Researcher: A tryptophan on a strand, neighboured by hydrophobic helix faces, marks this site on a DUF6429 domain-containing protein from Pseudomonadota.

The target sequence is: MGDPEIDVDLIDEAVLALMFLTLQREDRQLPIWRAWKSFDWAAMGRLHEKDLILDPVGKAKSVVITEEGRRRSEAAFYRLFACREESQATSEG

The starting design, a 63-residue minibinder, is: PKIDKKKVAKFYREAEDFLADPANAGASDDILKAIKTIAAFLKPLLENGSLSPEDVKKVMGLD

Folding the sequences together gives this model.
Amino acid sequence: MGDPEIDVDLIDEAVLALMFLTLQREDRQLPIWRAWKSFDWAAMGRLHEKDLILDPVGKAKSVVITEEGRRRSEAAFYRLFACREESQATSEG
Amino acid sequence: PKIDKKKVAKFYREAEDFLADPANAGASDDILKAIKTIAAFLKPLLENGSLSPEDVKKVMGLD
């Protein structure tokens, strides 16, 4: 059975994908985005090491997500939780 | 963004299976907490198609 097991990489991808759902603008004039950080501390640290988020340590309930982090969070979300790009013209519900 | 309920349900089931497997009961607390948290967020996502602030408060125990 070649099934991928849940591991830290999959955990990090799932956390990142969920952060995509929580994205909000920090400032109405600047393209600065924040995401919630109330997921997993270890995953936050690993995402920071990869430069996908800034400063996960602190009192705020959210973190600034980098431009690459935002793009990766969108990709992870669509890979794990959203509809495929290759769609059929049929309705599914 | 459109939620694919099949993908969410599959991930949710895999998370539950991980937690129920006694071989994983000795996994680190961080990993177990992370998987429980992800599963707890996936449930309302599957049911409602979105995550509300109320859903987050329930999952995080921020009552």

How do the two meet?

Modeller: Every structure and outcome here is computed rather than measured. The binder's N-terminal loop and first helix lie against target Phe77 and Phe81. Its second helix crosses target Ile11, Leu18, Phe39 and Asp40, and its third reaches that tryptophan, Trp36. Each mutant is compared with the incumbent, the best design so far.

Researcher: Take binder Asp4 to His with Lys33 to Arg. Asp4, in the N-terminal loop, makes a backbone hydrogen bond with target Phe81 and touches Ala82 and Cys83, while Lys33 in helix 2 has no regular partner. What is the expected affinity change?

Modeller: A decrease, so the starting design stays. His4 keeps the same contacts, Arg33 forms a salt bridge with target Asp40, and target Ile6 switches from binder Ile35 to Ile31. These contacts don't explain the loss.

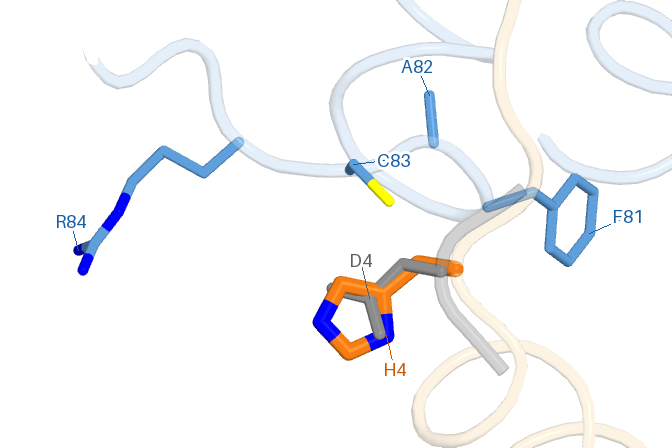
Binder Asp4 to His beside target Phe81, Ala82 and Cys83, with the old side chain gray, the new one orange and target residues blue. Only one of the repeated predictions is pictured each time, with dashes for its possible hydrogen bonds; the text counts only contacts that most of the models share.

Researcher: Ala34 in helix 2 rests against target Asp40. Following Ala34 to Ser, how does the binder compare with the incumbent?

Modeller: It is predicted to bind comparably and isn't kept. Serine hydrogen-bonds to target Asp40 and touches Ile11. The new bond may only repay the cost of taking a hydroxyl out of water.

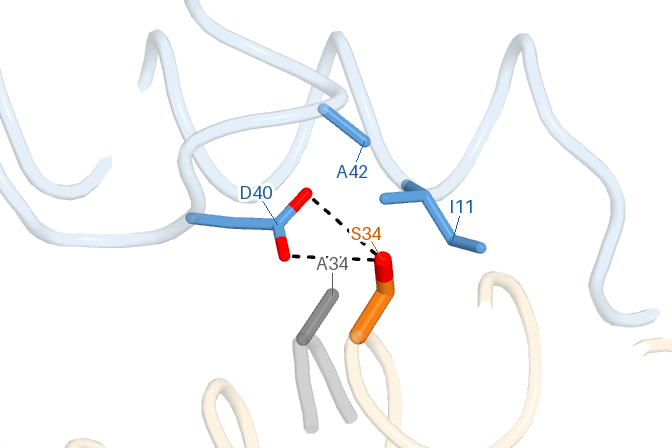
Binder Ala34 to Ser beside target Ile11, Asp40 and Ala42.

Researcher: Binder Ile3 touches target Phe77, Phe18 in helix 1 meets target Ile6, and loop residue Leu51 grazes target Leu18 and Leu21. Explain briefly how Ile3 to Leu, Phe18 to Tyr and Leu51 to Tyr change binding.

Modeller: They leave predicted binding as is, and the incumbent stands. Leu3 adds target Phe81 and Tyr18 adds target Glu5, but Tyr51 finds no lasting partner and contacts around helix 3 rearrange. Gains and losses may cancel.

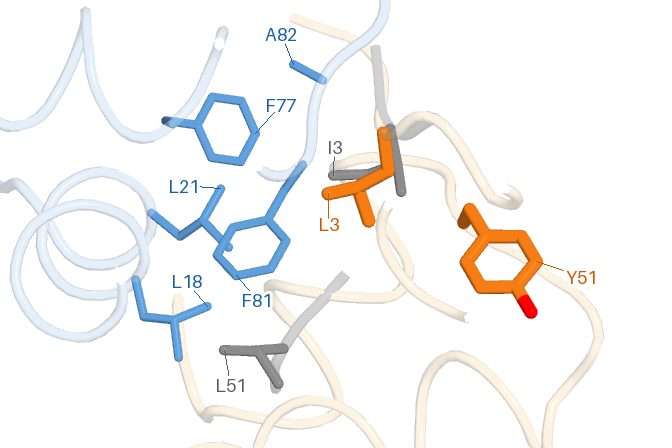
Binder Ile3 to Leu and Leu51 to Tyr, with target Leu18, Leu21, Phe77 and Phe81.

Researcher: Now Asp4 to His, beside target Phe81, comes with Val56 to Leu and Met60 to Glu. In helix 3, Val56 touches target Trp36 and Met60 touches target Ser38. What affinity change is expected?

Modeller: An increase, and this mutant becomes the incumbent. His4 preserves the backbone bond, Leu56 stays on target Trp36, and Glu60 hydrogen-bonds to target Ser38. Leucine's reach or the new polar bond could help, but this mutant can't separate the three mutations.

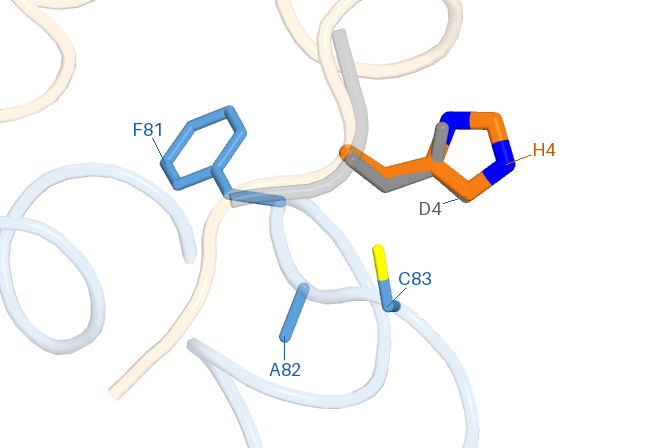
Binder Asp4 to His beside target Phe81, Ala82 and Cys83.

Researcher: Phe11 in helix 1 sits among target Leu10, Ala14, Leu80 and Phe81. Binder Thr37 meets target Phe39, and binder Val59 skims target Ser38. After Phe11 to Arg, Thr37 to Gln and Val59 to Ala, how does binding compare?

Modeller: It is predicted to be far worse, with no reliable placement of the binder, so the mutant is dropped. Putting arginine's charge into a hydrophobic cluster is a plausible cause, though it isn't isolated.

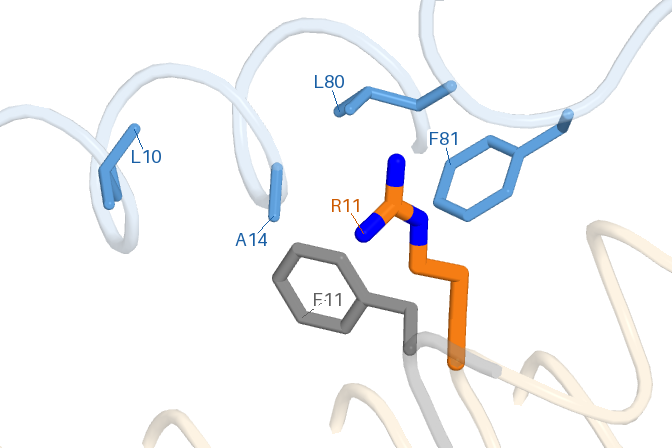
Binder Phe11 to Arg among target Leu10, Ala14, Leu80 and Phe81.

Researcher: In the incumbent, Asp30 in helix 2 touches target Ala42, and binder Leu51 lies against target Leu21 and Trp36. How do Asp30 to Gly and Leu51 to Val change binding?

Modeller: They erode predicted binding and are discarded. Gly30 only brushes target Asp40, Val51 loses regular contact, and binder Ala34 and Ile38 leave target Ile11, although Glu60 gains target Lys61. Glycine may loosen the helix, and valine may be too short.

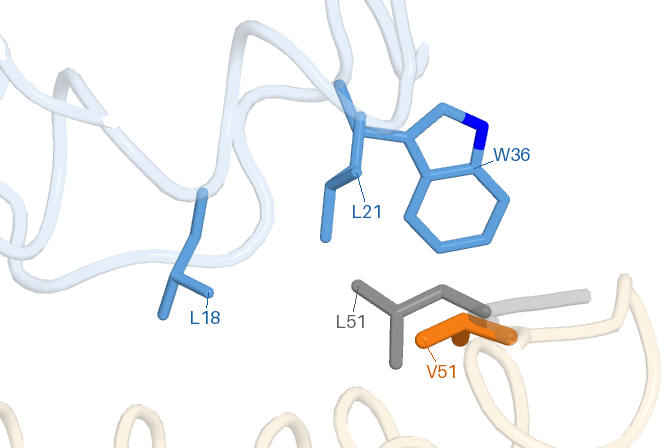
Binder Leu51 to Val near target Leu18, Leu21 and Trp36.

Researcher: Consider Ile3 to Val, Leu42 to Ile and Leu51 to Lys. The old residues touch target Phe77, Phe81, and the Leu21 and Trp36 pair, respectively. What is the expected affinity change?

Modeller: A large decrease, so the incumbent stays. There is no trustworthy pose to read contacts from. Reshaping two hydrophobic contacts while putting a charge at a third may be too much at once.

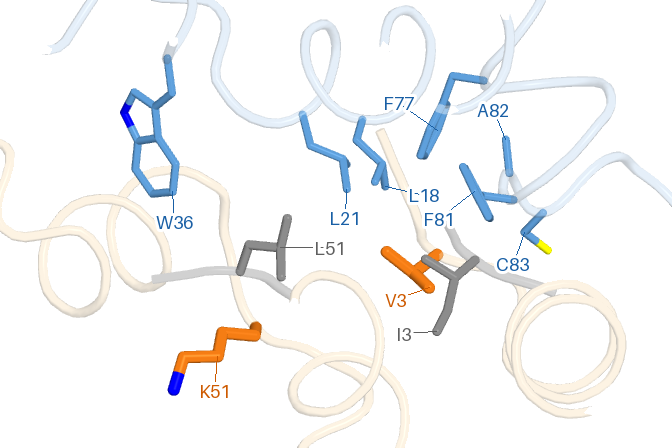
Binder Ile3 to Val and Leu51 to Lys, with target Leu21, Trp36, Phe77 and Phe81.

Researcher: Back to binder Asp30, against target Ala42. Following Asp30 to Ser alone, how does the mutant compare?

Modeller: Its modelled binding is about the same, and it isn't adopted. Ser30 hydrogen-bonds to target Asp40, while binder Ala34 loses target Ile11, which looks like an even trade.

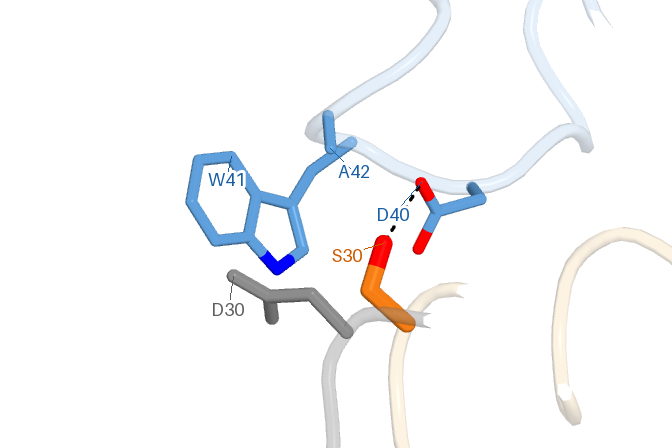
Binder Asp30 to Ser beside target Asp40, Trp41 and Ala42.

Researcher: Binder Pro1 touches target Phe20, Leu21 and Phe77. Binder Ile3 shares that Phe77, and binder Phe18 covers target Ile6. Explain what Pro1 to Met, Ile3 to Tyr and Phe18 to Asn do to binding.

Modeller: They sharply erode predicted binding, leave the pose uncertain, and are rejected. Asparagine may give up hydrophobic cover of target Ile6, or tyrosine may crowd the loop, but no single mutation can be blamed.

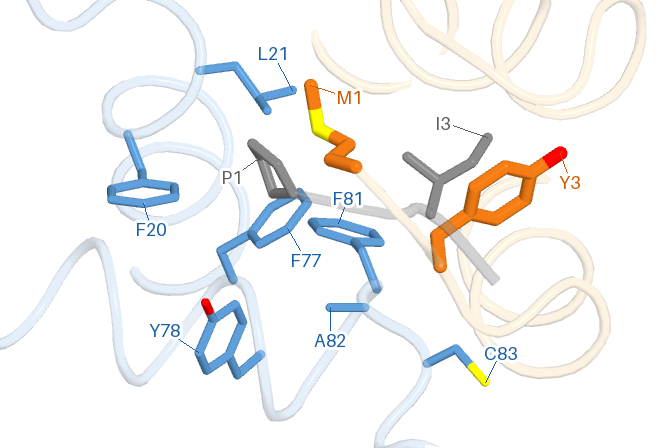
Binder Pro1 to Met and Ile3 to Tyr, with target Phe20, Leu21, Phe77 and Phe81.

Researcher: Asp30 to Ser, by target Ala42, returns with Phe41 to Met. Phe41 in helix 2 lies against target Leu18, Trp36 and Phe39. What change in affinity is expected?

Modeller: An increase, and both mutations join the incumbent. Met41 keeps all three partners, while Ser30 makes only light contact. Binder Thr37 and Val59 now reach target Trp36, and Lys33 meets target Asp40. Since Ser30 alone is neutral, methionine probably supplies the gain, perhaps because its flexible chain lets its neighbours settle around the tryptophan.

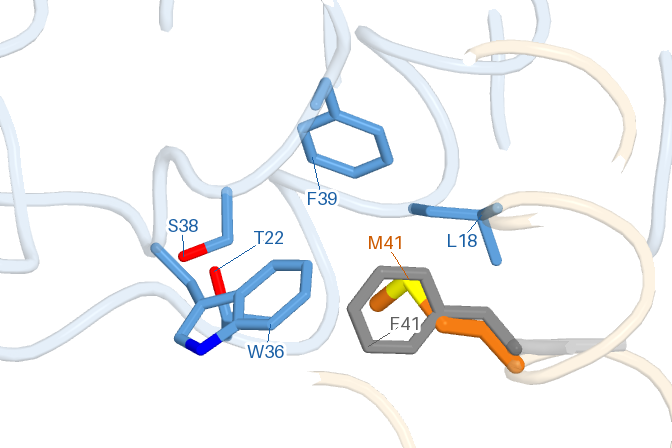
Binder Phe41 to Met among target Leu18, Trp36 and Phe39.

Researcher: Along helix 2, Ala34 touches target Asp40, Thr37 touches target Trp36 and Phe39, and Leu42 touches target Phe81. Following Ala34 to Ser, Thr37 to Gln and Leu42 to Ser, how does the binder compare?

Modeller: It is predicted to bind far worse and is set aside. Gln37 hydrogen-bonds to the backbone of target Ser38 and Asp40 and keeps Phe39, but both serines make only glancing contact. Binder positions 37 and 41 lose target Trp36, and Phe11 loses target Leu10. The new polar bonds apparently can't replace the hydrophobic packing.

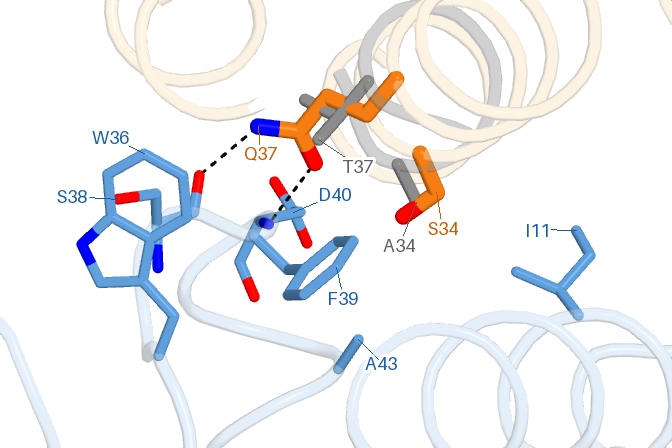
Binder Thr37 to Gln and Ala34 to Ser, with target Trp36, Ser38, Phe39 and Asp40.

Researcher: Pro1, at the binder's tip, now rests on target Phe20 and Phe77. How does Pro1 to Ser change binding?

Modeller: It boosts predicted binding and is carried forward. Ser1 has no consistent target partner, so the contacts don't explain the gain.

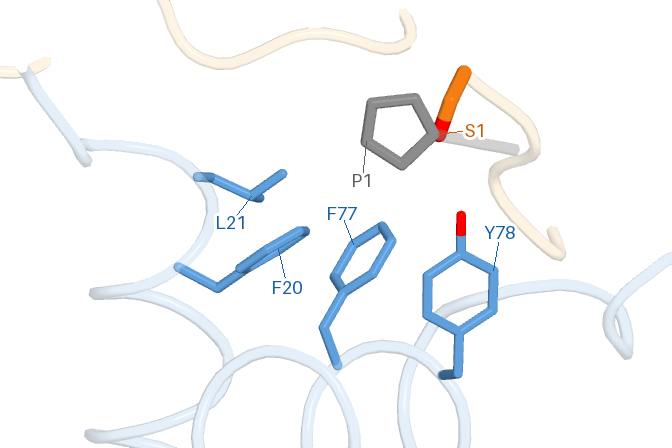
Binder Pro1 to Ser near target Phe20, Leu21 and Phe77.

Researcher: Binder Met41 sits among target Leu18, Trp36 and Phe39. What is the expected affinity change for Met41 to Val?

Modeller: A large decrease, without a dependable pose, so methionine stays. Valine is short, branches next to the backbone and is less suited to helices, so it probably can't span those three partners.

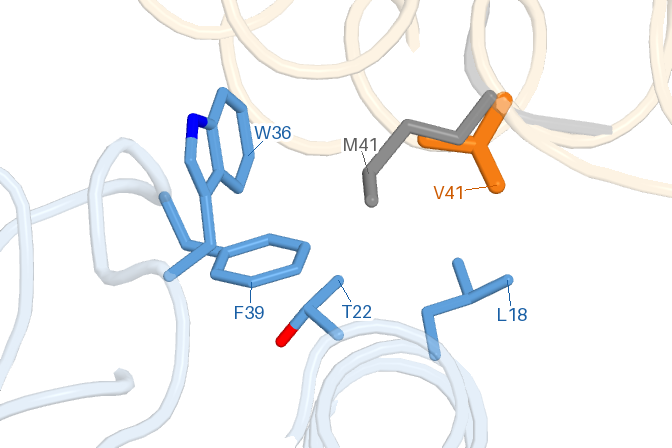
Binder Met41 to Val laid onto the earlier design's pose, with target Leu18, Trp36 and Phe39.

Researcher: Leu56 in helix 3 now touches target Thr22 and Trp36. After Leu56 to Ile, how does the binder compare with the incumbent?

Modeller: It is predicted to bind far worse, so leucine remains. Ile56 keeps target Trp36 but loses Thr22. Binder Thr37 leaves the tryptophan, and Glu60 loses both a hydrogen bond to it and a salt bridge with target Lys61. The two side chains are equal in size, so branching seems to matter.

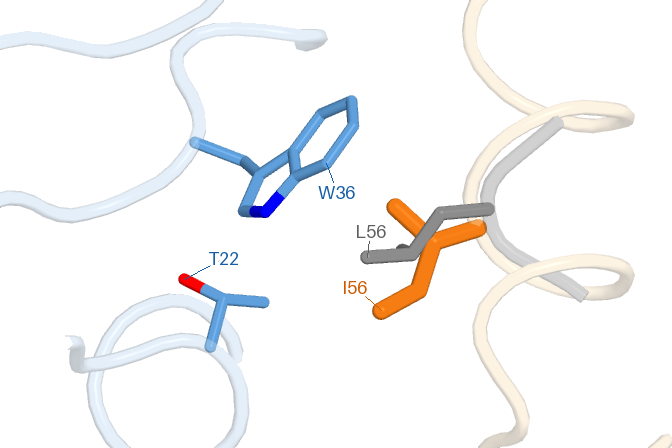
Binder Leu56 to Ile beside target Thr22 and Trp36.

Researcher: Return to binder Met41, between target Leu18, Trp36 and Phe39. Explain briefly how Met41 to Leu changes binding.

Modeller: It strongly erodes computed binding and isn't kept. Leu41 holds target Leu18 and Phe39 but misses Trp36. Binder Thr37, Ile38 and Leu56 also lose target Trp36, Ala14 and Thr22, respectively. Methionine and phenylalanine both reach the tryptophan, which suggests that this position needs length as well as hydrophobicity.

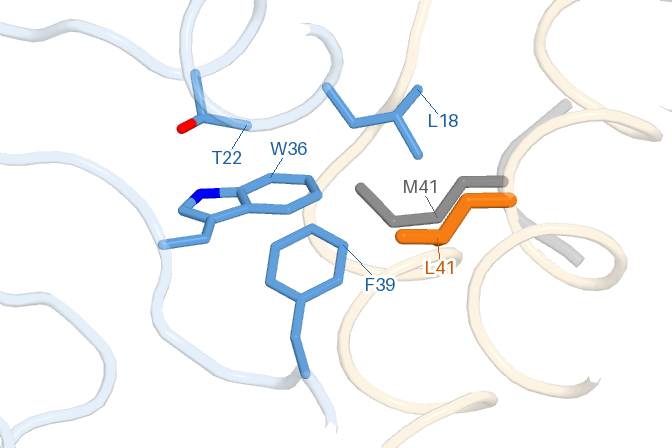
Binder Met41 to Leu among target Leu18, Thr22, Trp36 and Phe39.

Researcher: Binder Ser1 has no fixed partner, Ile31 in helix 2 touches target Ile6 and Ile11, and Lys33 meets target Asp40. What affinity change is expected from Ser1 to Glu, Ile31 to Glu and Lys33 to Arg?

Modeller: A large decrease, with no convincing bound arrangement, so none is retained. A carboxylate against two isoleucines is a likely cause, although Arg33 also appears in an earlier losing mutant and no mutation is isolated.

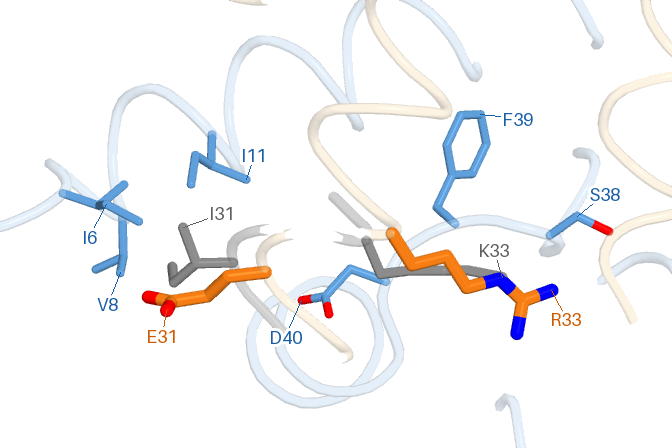
Binder Ile31 to Glu and Lys33 to Arg, with target Ile6, Ile11 and Asp40.

Researcher: Leu56 to Val restores the starting residue where leucine touches target Thr22 and Trp36. How does that mutant compare?

Modeller: Its predicted binding is far worse, and the incumbent holds. Val56 touches only target Trp36, which binder Thr37 and Met41 both lose, and binder Lys7 stops resting on target Phe81. Valine and isoleucine share an early branch and both miss target Thr22, so leucine's shape probably contributes to the earlier triple mutant's gain too.

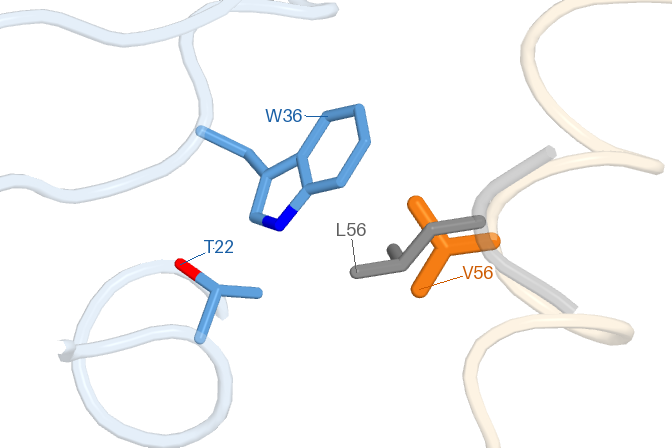
Binder Leu56 to Val beside target Thr22 and Trp36.

Researcher: Binder Ala34 still lies against target Asp40. How does Ala34 to Arg change binding?

Modeller: It severely erodes predicted binding, and alanine stays. No credible pose emerges, despite the opposite charge nearby. Since serine is tolerated in the starting design, the likely problem is too little room for arginine.

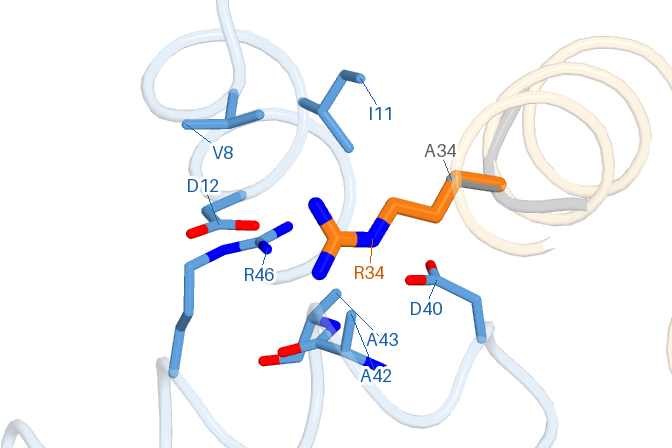
Binder Ala34 to Arg laid onto the earlier design's pose, with target Ile11, Asp12 and Asp40.

Researcher: Which design is best overall?

Modeller: The one carrying Pro1 to Ser, Asp4 to His, Asp30 to Ser, Phe41 to Met, Val56 to Leu and Met60 to Glu. It is predicted to bind far better than the start, with a confidently modelled interface.

Its sequence is: SKIHKKKVAKFYREAEDFLADPANAGASDSILKAIKTIAAMLKPLLENGSLSPEDLKKVEGLD

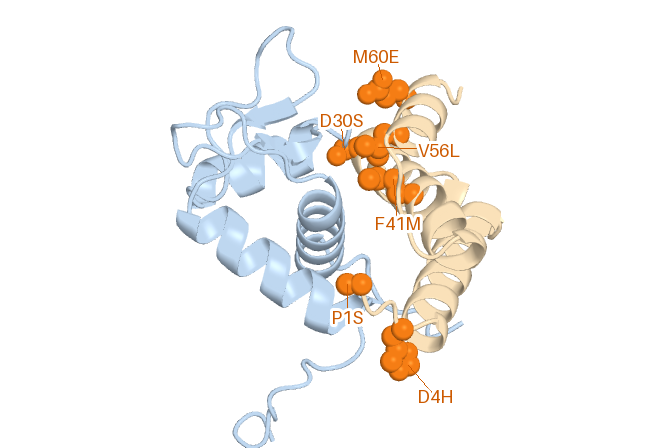
The whole final complex, with the target pale blue, the binder pale orange and side chains that differ from the start as orange spheres.

Researcher: What does this target want from a binder?

Modeller: The predictions favor closely fitted hydrophobic side chains around target Trp36. The clearest evidence is for long, flexible methionine at binder position 41 and leucine at 56. Binder Thr37 and Val59 also touch the tryptophan, while Glu60 hydrogen-bonds to it and pairs with target Lys61.

They also favor keeping binder Ile3, Phe11 and Leu42 on the patch around target Phe77 and Phe81, binder Phe18 and Ile31 on target Ile6, and binder Leu51 on target Leu21, though that evidence comes from combined mutations. Binder Lys2 and His4 hold the N-terminal loop to the target through backbone hydrogen bonds. Position 34 is best kept small, and serine beats proline at position 1.

The predictions disfavor valine or leucine at 41, valine or isoleucine at 56, arginine at 34 and, less certainly, polar or charged replacements for the hydrophobic anchors. An added hydrogen bond or salt bridge to target Asp40 is no guarantee of better predicted binding.